The target is the mitochondrial-like 28S ribosomal protein S6 from Enteropneusta.

Target sequence: MPRYEMALIFRALNRSETISAMKRVGESVIERGGQIRTIENLGEKDLPFKMVAHSQGYRRGRYIVMEFDGKPSIVSSMVEYLRRDVDVIRPAITKLRPFLNKTMECDGPKKIAPPRSLSDTM

Starting nanobody, numbered sequentially along the chain: QVQLVESGGGLVQPGGSLRLSCAASRSISDFLLSGWYRQAPGKERESVASHFVGGTTSYADSVKGRFTISRDNAKNTVYLQMNSLKPEDTAVYYCTTIEMEDFPHSWGQGTQVTVSS

Predicted structure:
């Protein structure tokens, strides 16, 4: 099953709102037949530019990244769903290449996490 | 930080059954996701089964109908019932969790399952 990274910028949610938002997002992935691998809260950050979503402007957001496995059809369905969520400023889903490292040196990537290494320089 | 301890692995014949247990050091009702992964020698670690906080479960296609994930909140334990075991199910099985607050991800040390005639 293909592996994806979901990169989410939420409005500056507090702790309980963040939990509620990720319950909704996670359940939506599971309902579509996805398998959640990891979730990482990268924190509240300044956005690289003012973003407009749901008729509101934002200069700060909460960055959360999820890795999941799923059928390709889940990607367009999830993006459409996420665009309608008023707490989501920007959704993005990117396909990940198969990983051949058998040791799962996952702890190493945490050390490499410059603030937003993939799609953002924050 | 939650600690996870797996048990219940062992040697079993093809067609046999095992039940894996994962004891958590704190309440599993605080988990956003509980799950089982496995890794066979020379292969990538793969998701086997997961239980999401809303009660929805997910299984790898290779184990659907044979494996069942369940929980016992009173014992803070997550289970994997493995039936109709095949040699290709031979792997180290890891329990994993994602907690609700700030999403810490934890892994157990693993338990070996060997299916061999």
């Amino acid at each position: 099953m293909p592996r994806y990274e979901m990169a989410l910028i939420f409005r500056a949610l507090n702790r309980s709102e963040t939990i509620s938002a990720m319950k909704r997002v996670g359940e939506s992935v599971i309902e579509r037949g996805g398998q959640i691998r990891t979730i990482e809260n990268l924190g509240e950050k300044d956005l690289p530019f003012k973003m407009v979503a749901h008729s509101q402007g934002y200069r700060r957001g909460r960055y959360i990244v999820m890795e999941f496995d799923g059928k390709p059809s889940i990607v367009s369905s999830m993006v459409e769903y996420l665009r309608r969520d008023v707490d989501v400023i920007r959704p993005a889903i990117t396909k990940l290449r198969p990983f051949l490292n058998k040791t799962m040196e996952c702890d190493g990537p945490k050390k490499i996490a410059p603030p937003r290494s993939l799609s953002d320089t924050m | 930080q939650v600690q996870l301890v797996e048990s219940g692995g062992g040697l079993v014949q093809p067609g046999g059954s095992l039940r894996l247990s994962c004891a958590a050091s704190r309440s599993i009702s605080d988990f956003l996701l509980s799950g089982w992964y496995r890794q066979a020698p020379g292969k990538e670690r793969e998701s086997v089964a997961s239980h999401f906080v809303g009660g929805t479960t997910s299984y790898a296609d290779s184990v659907k109908g044979r494996f069942t994930i369940s929980r016992d909140n009173a014992k803070n334990t997550v289970y994997l019932q493995m039936n109709s075991l095949k040699p290709e199910d031979t792997a180290v099985y890891y329990c994993t969790t994602i907690e609700m607050e700030d999403f810490p991800h934890s892994w157990g040390q693993g338990t070996q399952v060997t299916v061999s005639s």

Every structure and every effect on binding described here comes from computation, not from experiment.

If the nanobody carries L32P+S58K+F103N, does it hold the target more firmly? No, it is predicted to hold far less firmly than the template, our best design so far and at present the starting one. In the template, L32 of CDR1 rests on target K23, S58 of CDR2 only grazes the surface, and the F103 ring of CDR3 lies against target T18, M22, I39 and N41. The variant has no reliable pose. Losing that ring or straining CDR1 with proline could each be responsible.

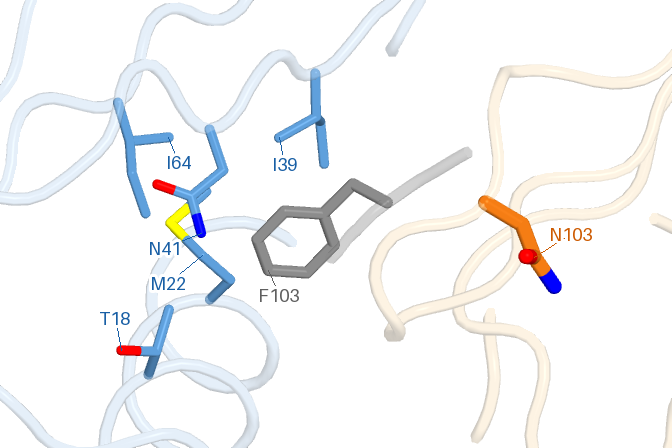
F103N laid onto the template's pose near target T18, M22, I39 and N41, with the old side chain gray, the new one orange and target residues blue. Only one of the repeated predictions is pictured each time, with dashes for its possible hydrogen bonds; the text counts only contacts that most of the models share.

Is F52E+M100T a favourable change? No, it is computed to be strongly unfavourable, and the variant cannot be placed with confidence. Binder F52 in CDR2 covers target K23, G26, E27 and I30 on a helix and reaches I36 on a strand, while M100 in CDR3 meets target I19 and K23. Glutamate would bring a negative charge close to target E27, and threonine offers less nonpolar reach than methionine.

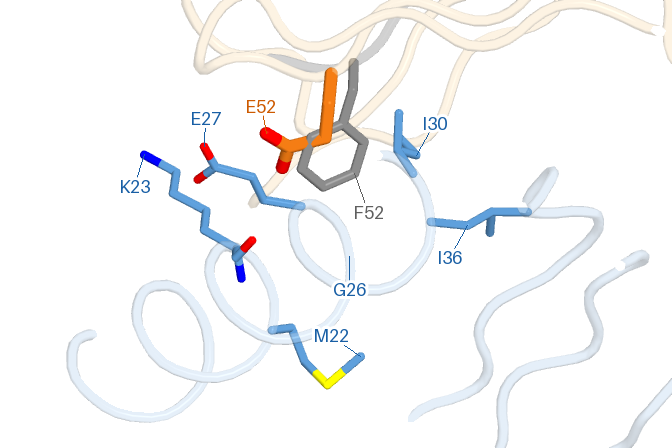
F52E beside target K23, G26, E27, I30 and I36.

Should T56N+F103S go into an affinity-maturation round? No, it severely undermines predicted binding. Asparagine at CDR2 position 56 keeps threonine's contact with target I30, but S103 merely brushes target N41, and the nanobody sits in a different pose. The likelier cause is serine, which is too small and polar to replace the ring against target M22 and I39.

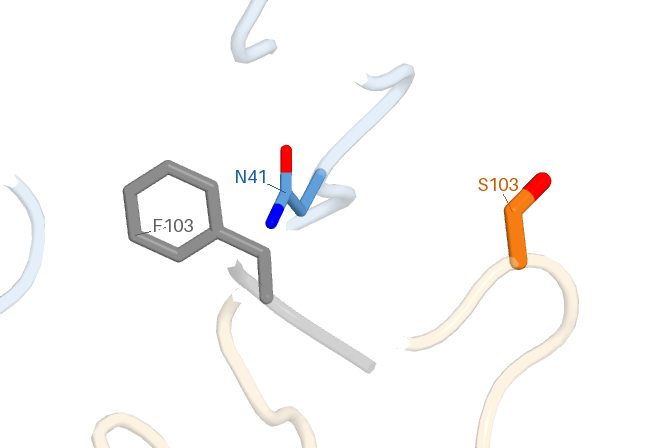
F103S near target N41, with the template laid onto the variant's pose.

Would ordering L32F+L33E+S58A give us a better binder? No, we expect a worse one. In CDR1, F32 reaches target M22 and I39 as well as K23, but E33 gives up leucine's packing against target I36, and A58 stays marginal. The pose shifts, parting binder E44 from target F99 and binder I98 from target T38. A carboxylate facing isoleucines may cost more than the new ring supplies.

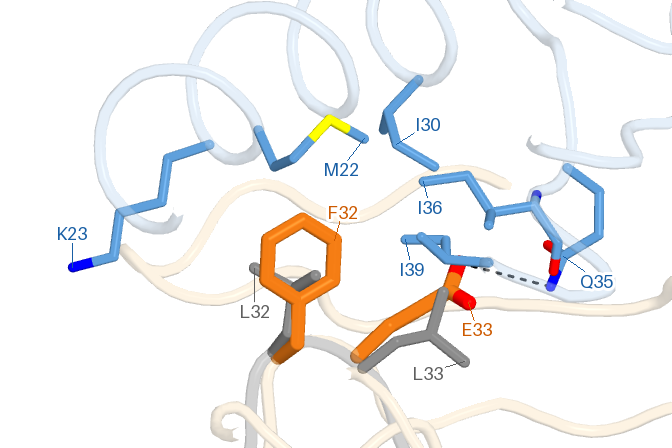
L32F+L33E among target M22, K23, I30, I36 and I39.

With L33F+S50M, is the grip any firmer? No, the modelled grip is weaker. Methionine gives CDR2 position 50, which has no steady partner in the template, contacts with target I30 and Q35. Yet binder F33 hardly meets target I36, where leucine packs. Position 33 may need the right shape as well as a nonpolar side chain, though the methionine could share the blame.

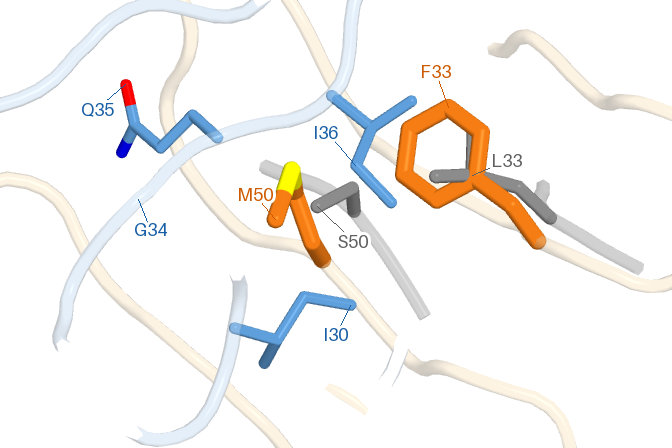
S50M and L33F beside target I30, G34, Q35 and I36.

Can you say whether L32K+T56S+F103V favours binding? It is predicted to be very unfavourable. No dependable pose emerges, so we can only reason from the template. Lysine at 32 would put a positive charge beside target K23, serine lacks a methyl group that T56 can offer target I30, and valine cannot span the patch beneath binder F103.

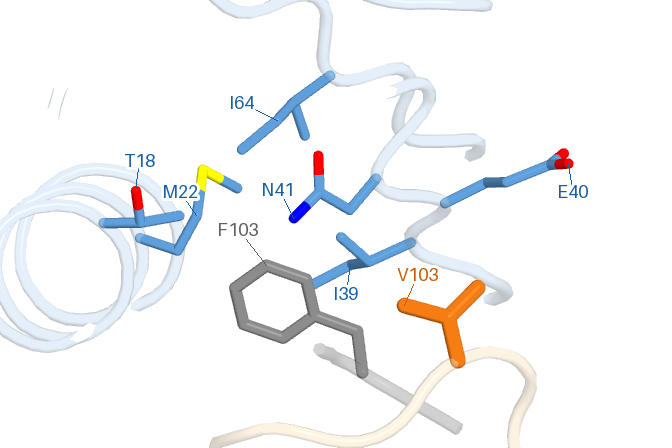
F103V laid onto the template's pose near target T18, M22, I39 and N41.

Does G54Y+S58F+I98V belong in a maturation round? No, computed binding falls sharply. Both CDR2 rings find partners, Y54 at target K23 and E27, and F58 at target M1 and Q35. In CDR3, however, I98 packs against target T38 and I39, whereas the shorter valine just skims I39. As the pose shifts, binder F103 gains target I19 and I64, but binder D102 loses its hydrogen bond to target N41. Added contacts apparently need not make up for disturbed ones.

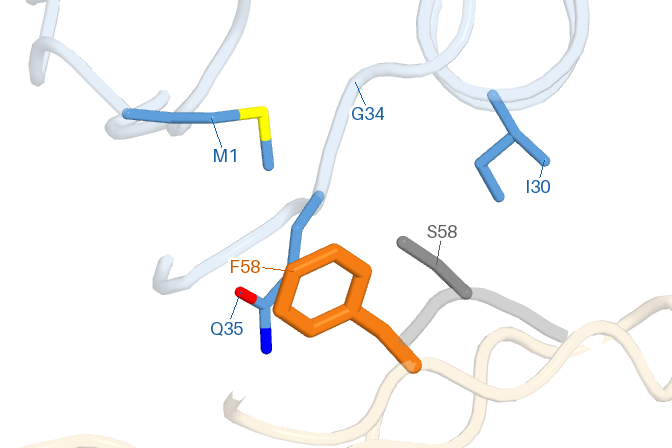
S58F beside target M1, I30, G34 and Q35.

Would we get a better binder by ordering L33Y+I98Q+F103W? No, the prediction is a much worse one. Binder Y33 no longer packs against target I36, Q98 moves from target T38 and I39 to N41, and W103 lies on target N41 and L42, away from M22. The shifted pose gains a salt bridge from binder D30 to target R15 but separates binder L32 from target K23. These larger or more polar side chains seem to fit the nonpolar patch poorly.

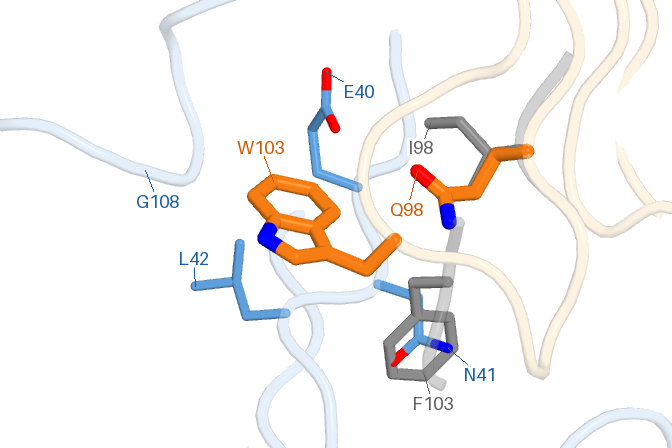
F103W and I98Q near target E40, N41 and L42, with the template laid onto the variant's pose.

Suppose the nanobody has F52H+F103L: does it hold on more tightly? No, far less tightly by computation, with no trustworthy pose. Both broadly packed phenylalanines go at once. Histidine is more polar against target I30 and I36, and leucine offers less surface to target M22 and I39, but we cannot separate their effects.

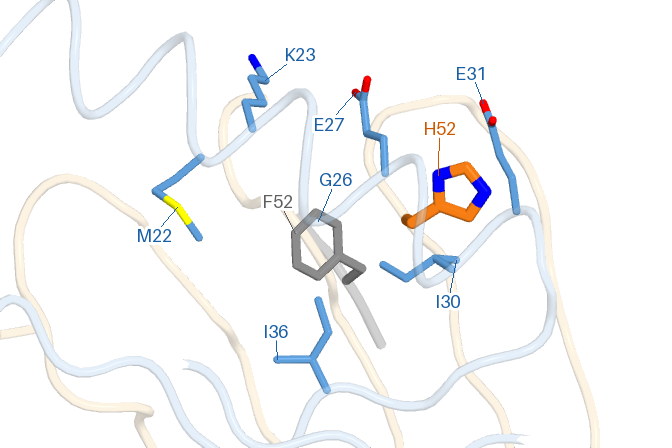
F52H beside target K23, G26, E27, I30 and I36.

And is F52Y+F103L favourable? No, it too is predicted to be highly unfavourable. Binder Y52 keeps phenylalanine's partners, adds target I39 and forms a hydrogen bond to the backbone of target M22. Binder L103, though, lets go of target T18 and M22 and lies along I39, E40 and N41. The pose shifts, and binder D102 loses its bond to target N41. Suspicion falls on F103L, shared with the previous variant, although it is never tested alone.

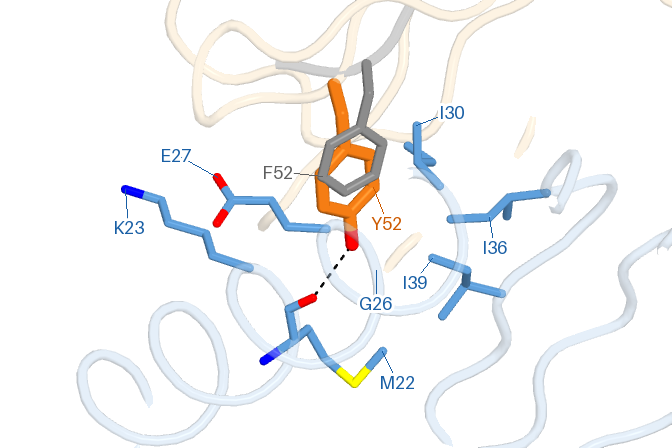
F52Y among target M22, K23, E27, I30, I36 and I39.

Should we take S58T+H105Q into affinity maturation? Yes, it boosts predicted binding, and this variant becomes the template. Binder S58 and H105 make only glancing contacts. Threonine, with its extra methyl group, now packs against target I30, while Q105 in CDR3 forms a hydrogen bond to the backbone of target R37. Either may help, since both firm up a loose contact and leave the central nonpolar residues in place.

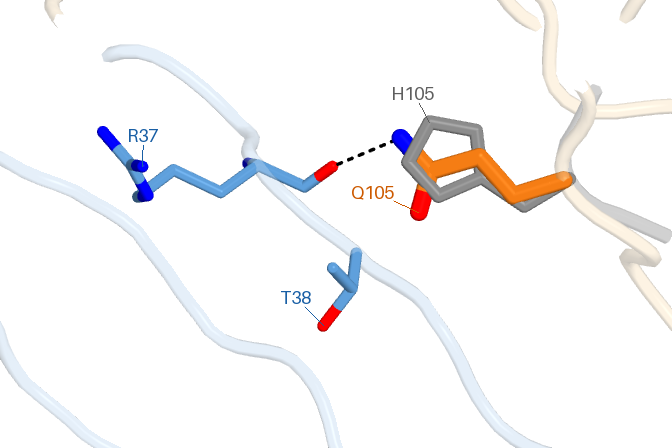
H105Q beside target R37 and T38.

Would ordering L32F+M100K give us a better binder than we have now? Yes, a better one is predicted, and both mutations join the template. Where binder L32 meets only target K23, F32 also reaches M22 and I39, bridging helix and strand. Binder K100 gives up methionine's packing on target I19 and K23, keeping a light touch on I19. The contacts point to the ring as the gain, which suggests that its companions are the trouble in L32F+L33E+S58A.

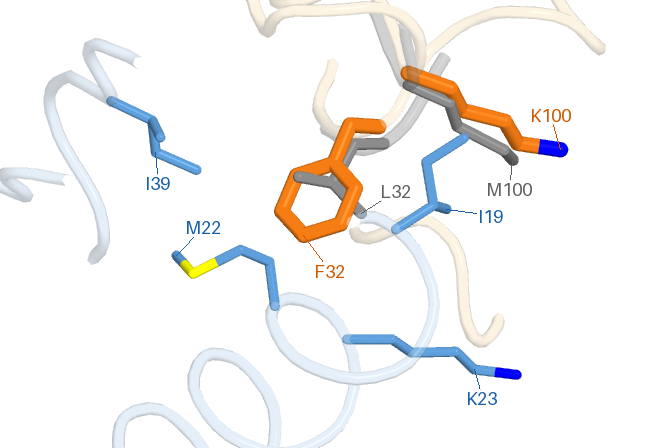
L32F+M100K among target I19, M22, K23 and I39.

Given F52L+T56A+T58R, does the nanobody hold the target more firmly? Yes, the modelled hold is firmer, and all three mutations enter the template. Binder L52 keeps target G26, E27 and I30 while releasing K23 and I36, and A56 still rests on I30. The long R58 side chain lies along target I30, G34 and Q35, and the residue hydrogen-bonds to the G34 backbone. Target Q35 also gains packing from framework S47 and a hydrogen bond from binder S50. Smaller residues at 52 and 56 may let this edge settle closer.

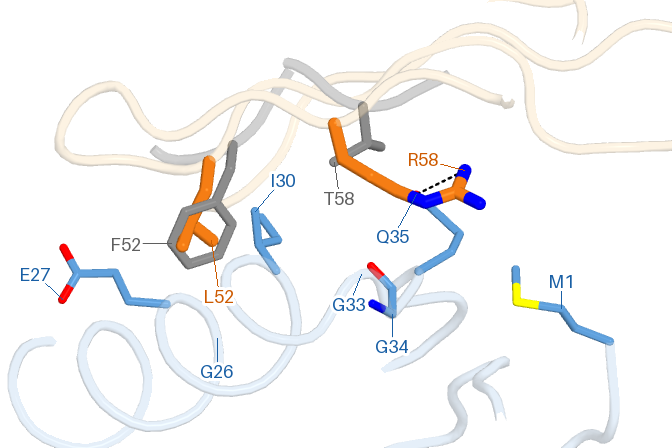
F52L+T58R beside target G26, E27, I30, G34 and Q35.

Would you call L52E+F103R a favourable change? No, it is computed to be deeply unfavourable. The nanobody adopts another pose, with E52 forming a salt bridge to target R90 and R103 a backbone hydrogen bond to target K45. Charging two nonpolar anchors probably spoils the original fit, and the new polar contacts do not compensate.

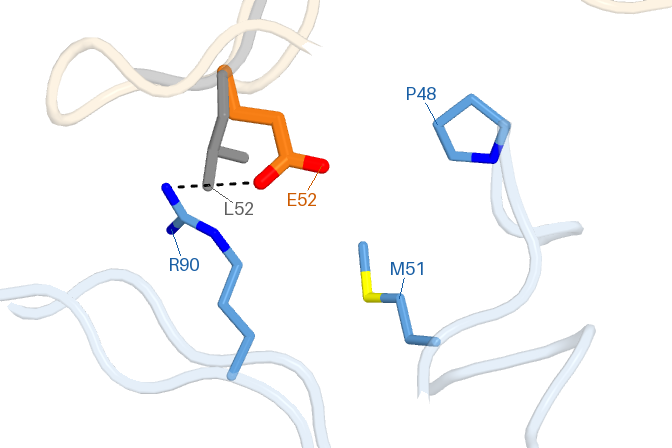
L52E near target P48, M51 and R90, with the template laid onto the variant's pose.

Is L33P+L52D one for the maturation round? No, it greatly weakens predicted binding and leaves the pose uncertain. Proline would remove the leucine that meets target I36 and might distort CDR1. Aspartate would replace the packing of binder L52 on the target helix with a charge close to E27.

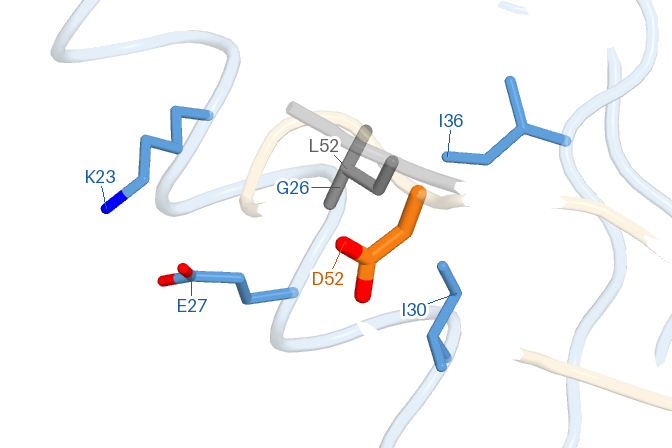
L52D laid onto the template's pose near target G26, E27 and I30.

If we order L52N+I98S, do we get a better binder? No, we expect a far worse one, with no convincing placement on the target. Neither mutation adds charge, so lost nonpolar surface seems to be enough. Asparagine is about leucine's size but a poor partner for target I30, and serine lacks the bulk that binder I98 lays on target T38 and I39.

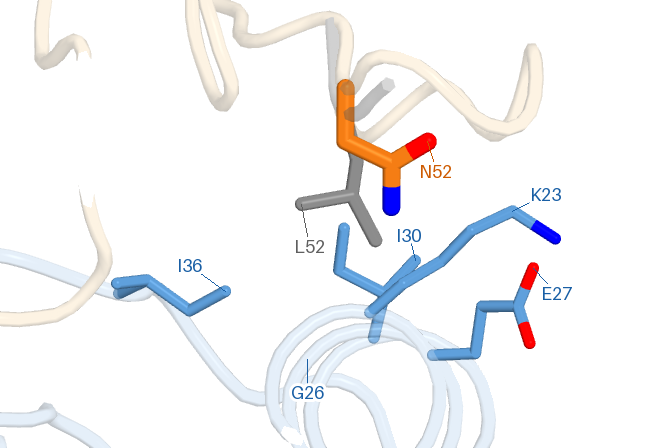
L52N laid onto the template's pose near target G26, E27 and I30.

Does V53H+F103I tighten the hold? No, the predicted hold is much looser, and the pose is unresolved. In the template, V53 of CDR2 leans on target K23, where histidine may be too bulky or polar. Isoleucine keeps position 103 hydrophobic, but its branched shape may not substitute for a flat ring over target T18, M22 and I39.

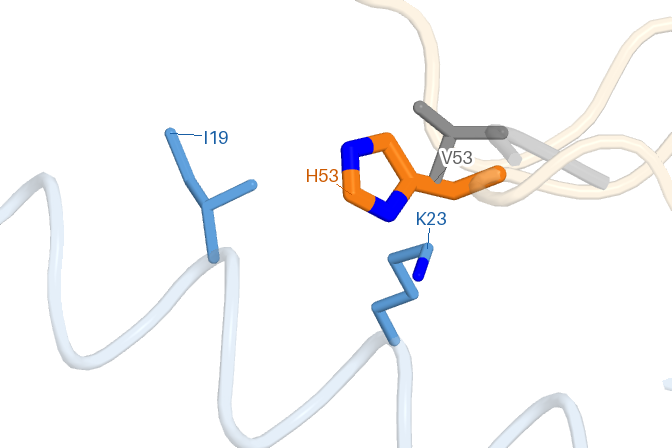
V53H laid onto the template's pose near target I19 and K23.

Is L52F+R58S, which restores two starting residues, favourable? No, it is unfavourable by computation. Binder F52 regains target K23 and I36, but S58 loses arginine's packing and its bond to target G34. The pose shifts: binder Y59 gains a backbone hydrogen bond to target Q35, while binder S47 and S50 lose Q35 and A56 loses target I30. The network around binder R58 appears to be worth more than the broader ring.

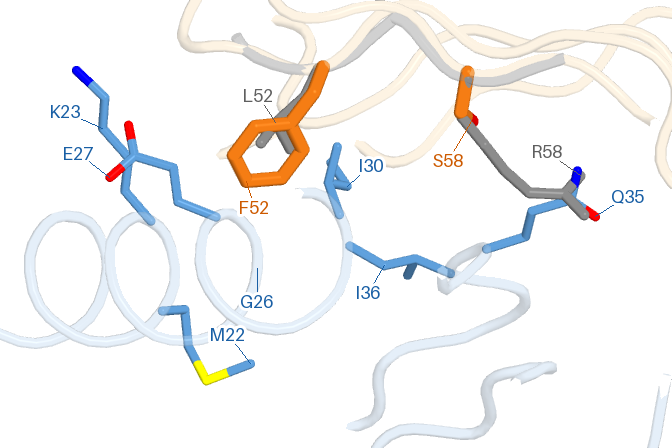
L52F+R58S near target K23, E27, I30, Q35 and I36, with the template laid onto the variant's pose.

Should I98Y+K100F go forward to maturation? No, modelled binding suffers badly, and there is no credible pose to inspect. In the template, binder I98 fits against target T38 and I39, and K100 now packs against target I19. Two new rings may crowd CDR3 around F103, but no contacts are available to confirm that.

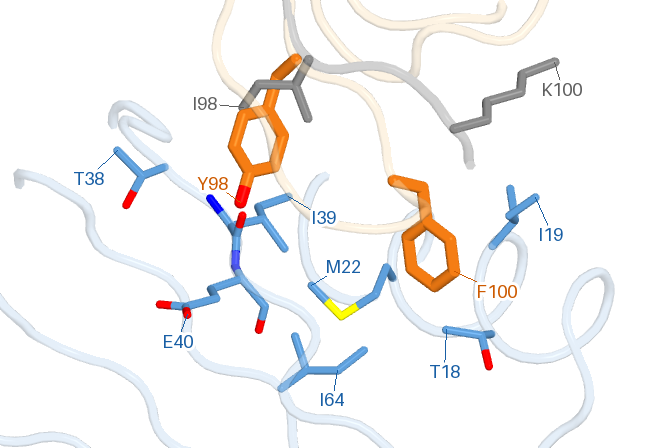
I98Y+K100F laid onto the template's pose near target I19, M22, T38 and I39.

The best design overall carries L32F+F52L+T56A+S58R+M100K+H105Q. Its interface is modelled with confidence, and it is predicted to bind far better than the starting nanobody.

Final sequence: QVQLVESGGGLVQPGGSLRLSCAASRSISDFFLSGWYRQAPGKERESVASHLVGGATRYADSVKGRFTISRDNAKNTVYLQMNSLKPEDTAVYYCTTIEKEDFPQSWGQGTQVTVSS

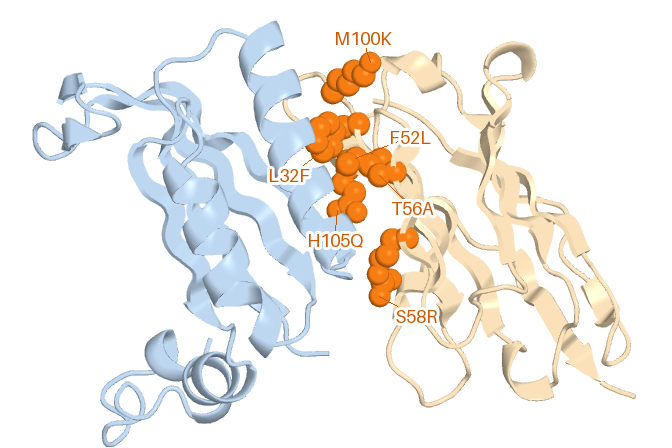
The final complex, with the target pale blue, the binder pale orange and side chains that differ from the start as orange spheres.

What, then, does this target want from a binder? The predictions favour well-fitted nonpolar side chains across its helix and neighbouring strand. On the binder, that means phenylalanines at 32 and 103 over target M22 and I39, leucine at 33 against target I36, and isoleucine at 98 against target T38 and I39. Binder position 52 suits leucine or phenylalanine on the helix, with leucine favoured in the company of A56 and R58.

Around that core, the predictions favour polar side chains with definite partners. Binder R58 and Q105 bond to the target backbone at G34 and R37, binder S47 and S50 to target Q35, and binder D102 to target N41, while binder E101 pairs with target R15. Binder positions 56 and 100 tolerate alanine and lysine respectively.

The predictions argue against replacing binder F103, putting acidic or small polar residues at 52, introducing proline into CDR1, or changing the size or polarity of L33 and I98. Because every variant combines mutations, these preferences remain inferences about individual positions.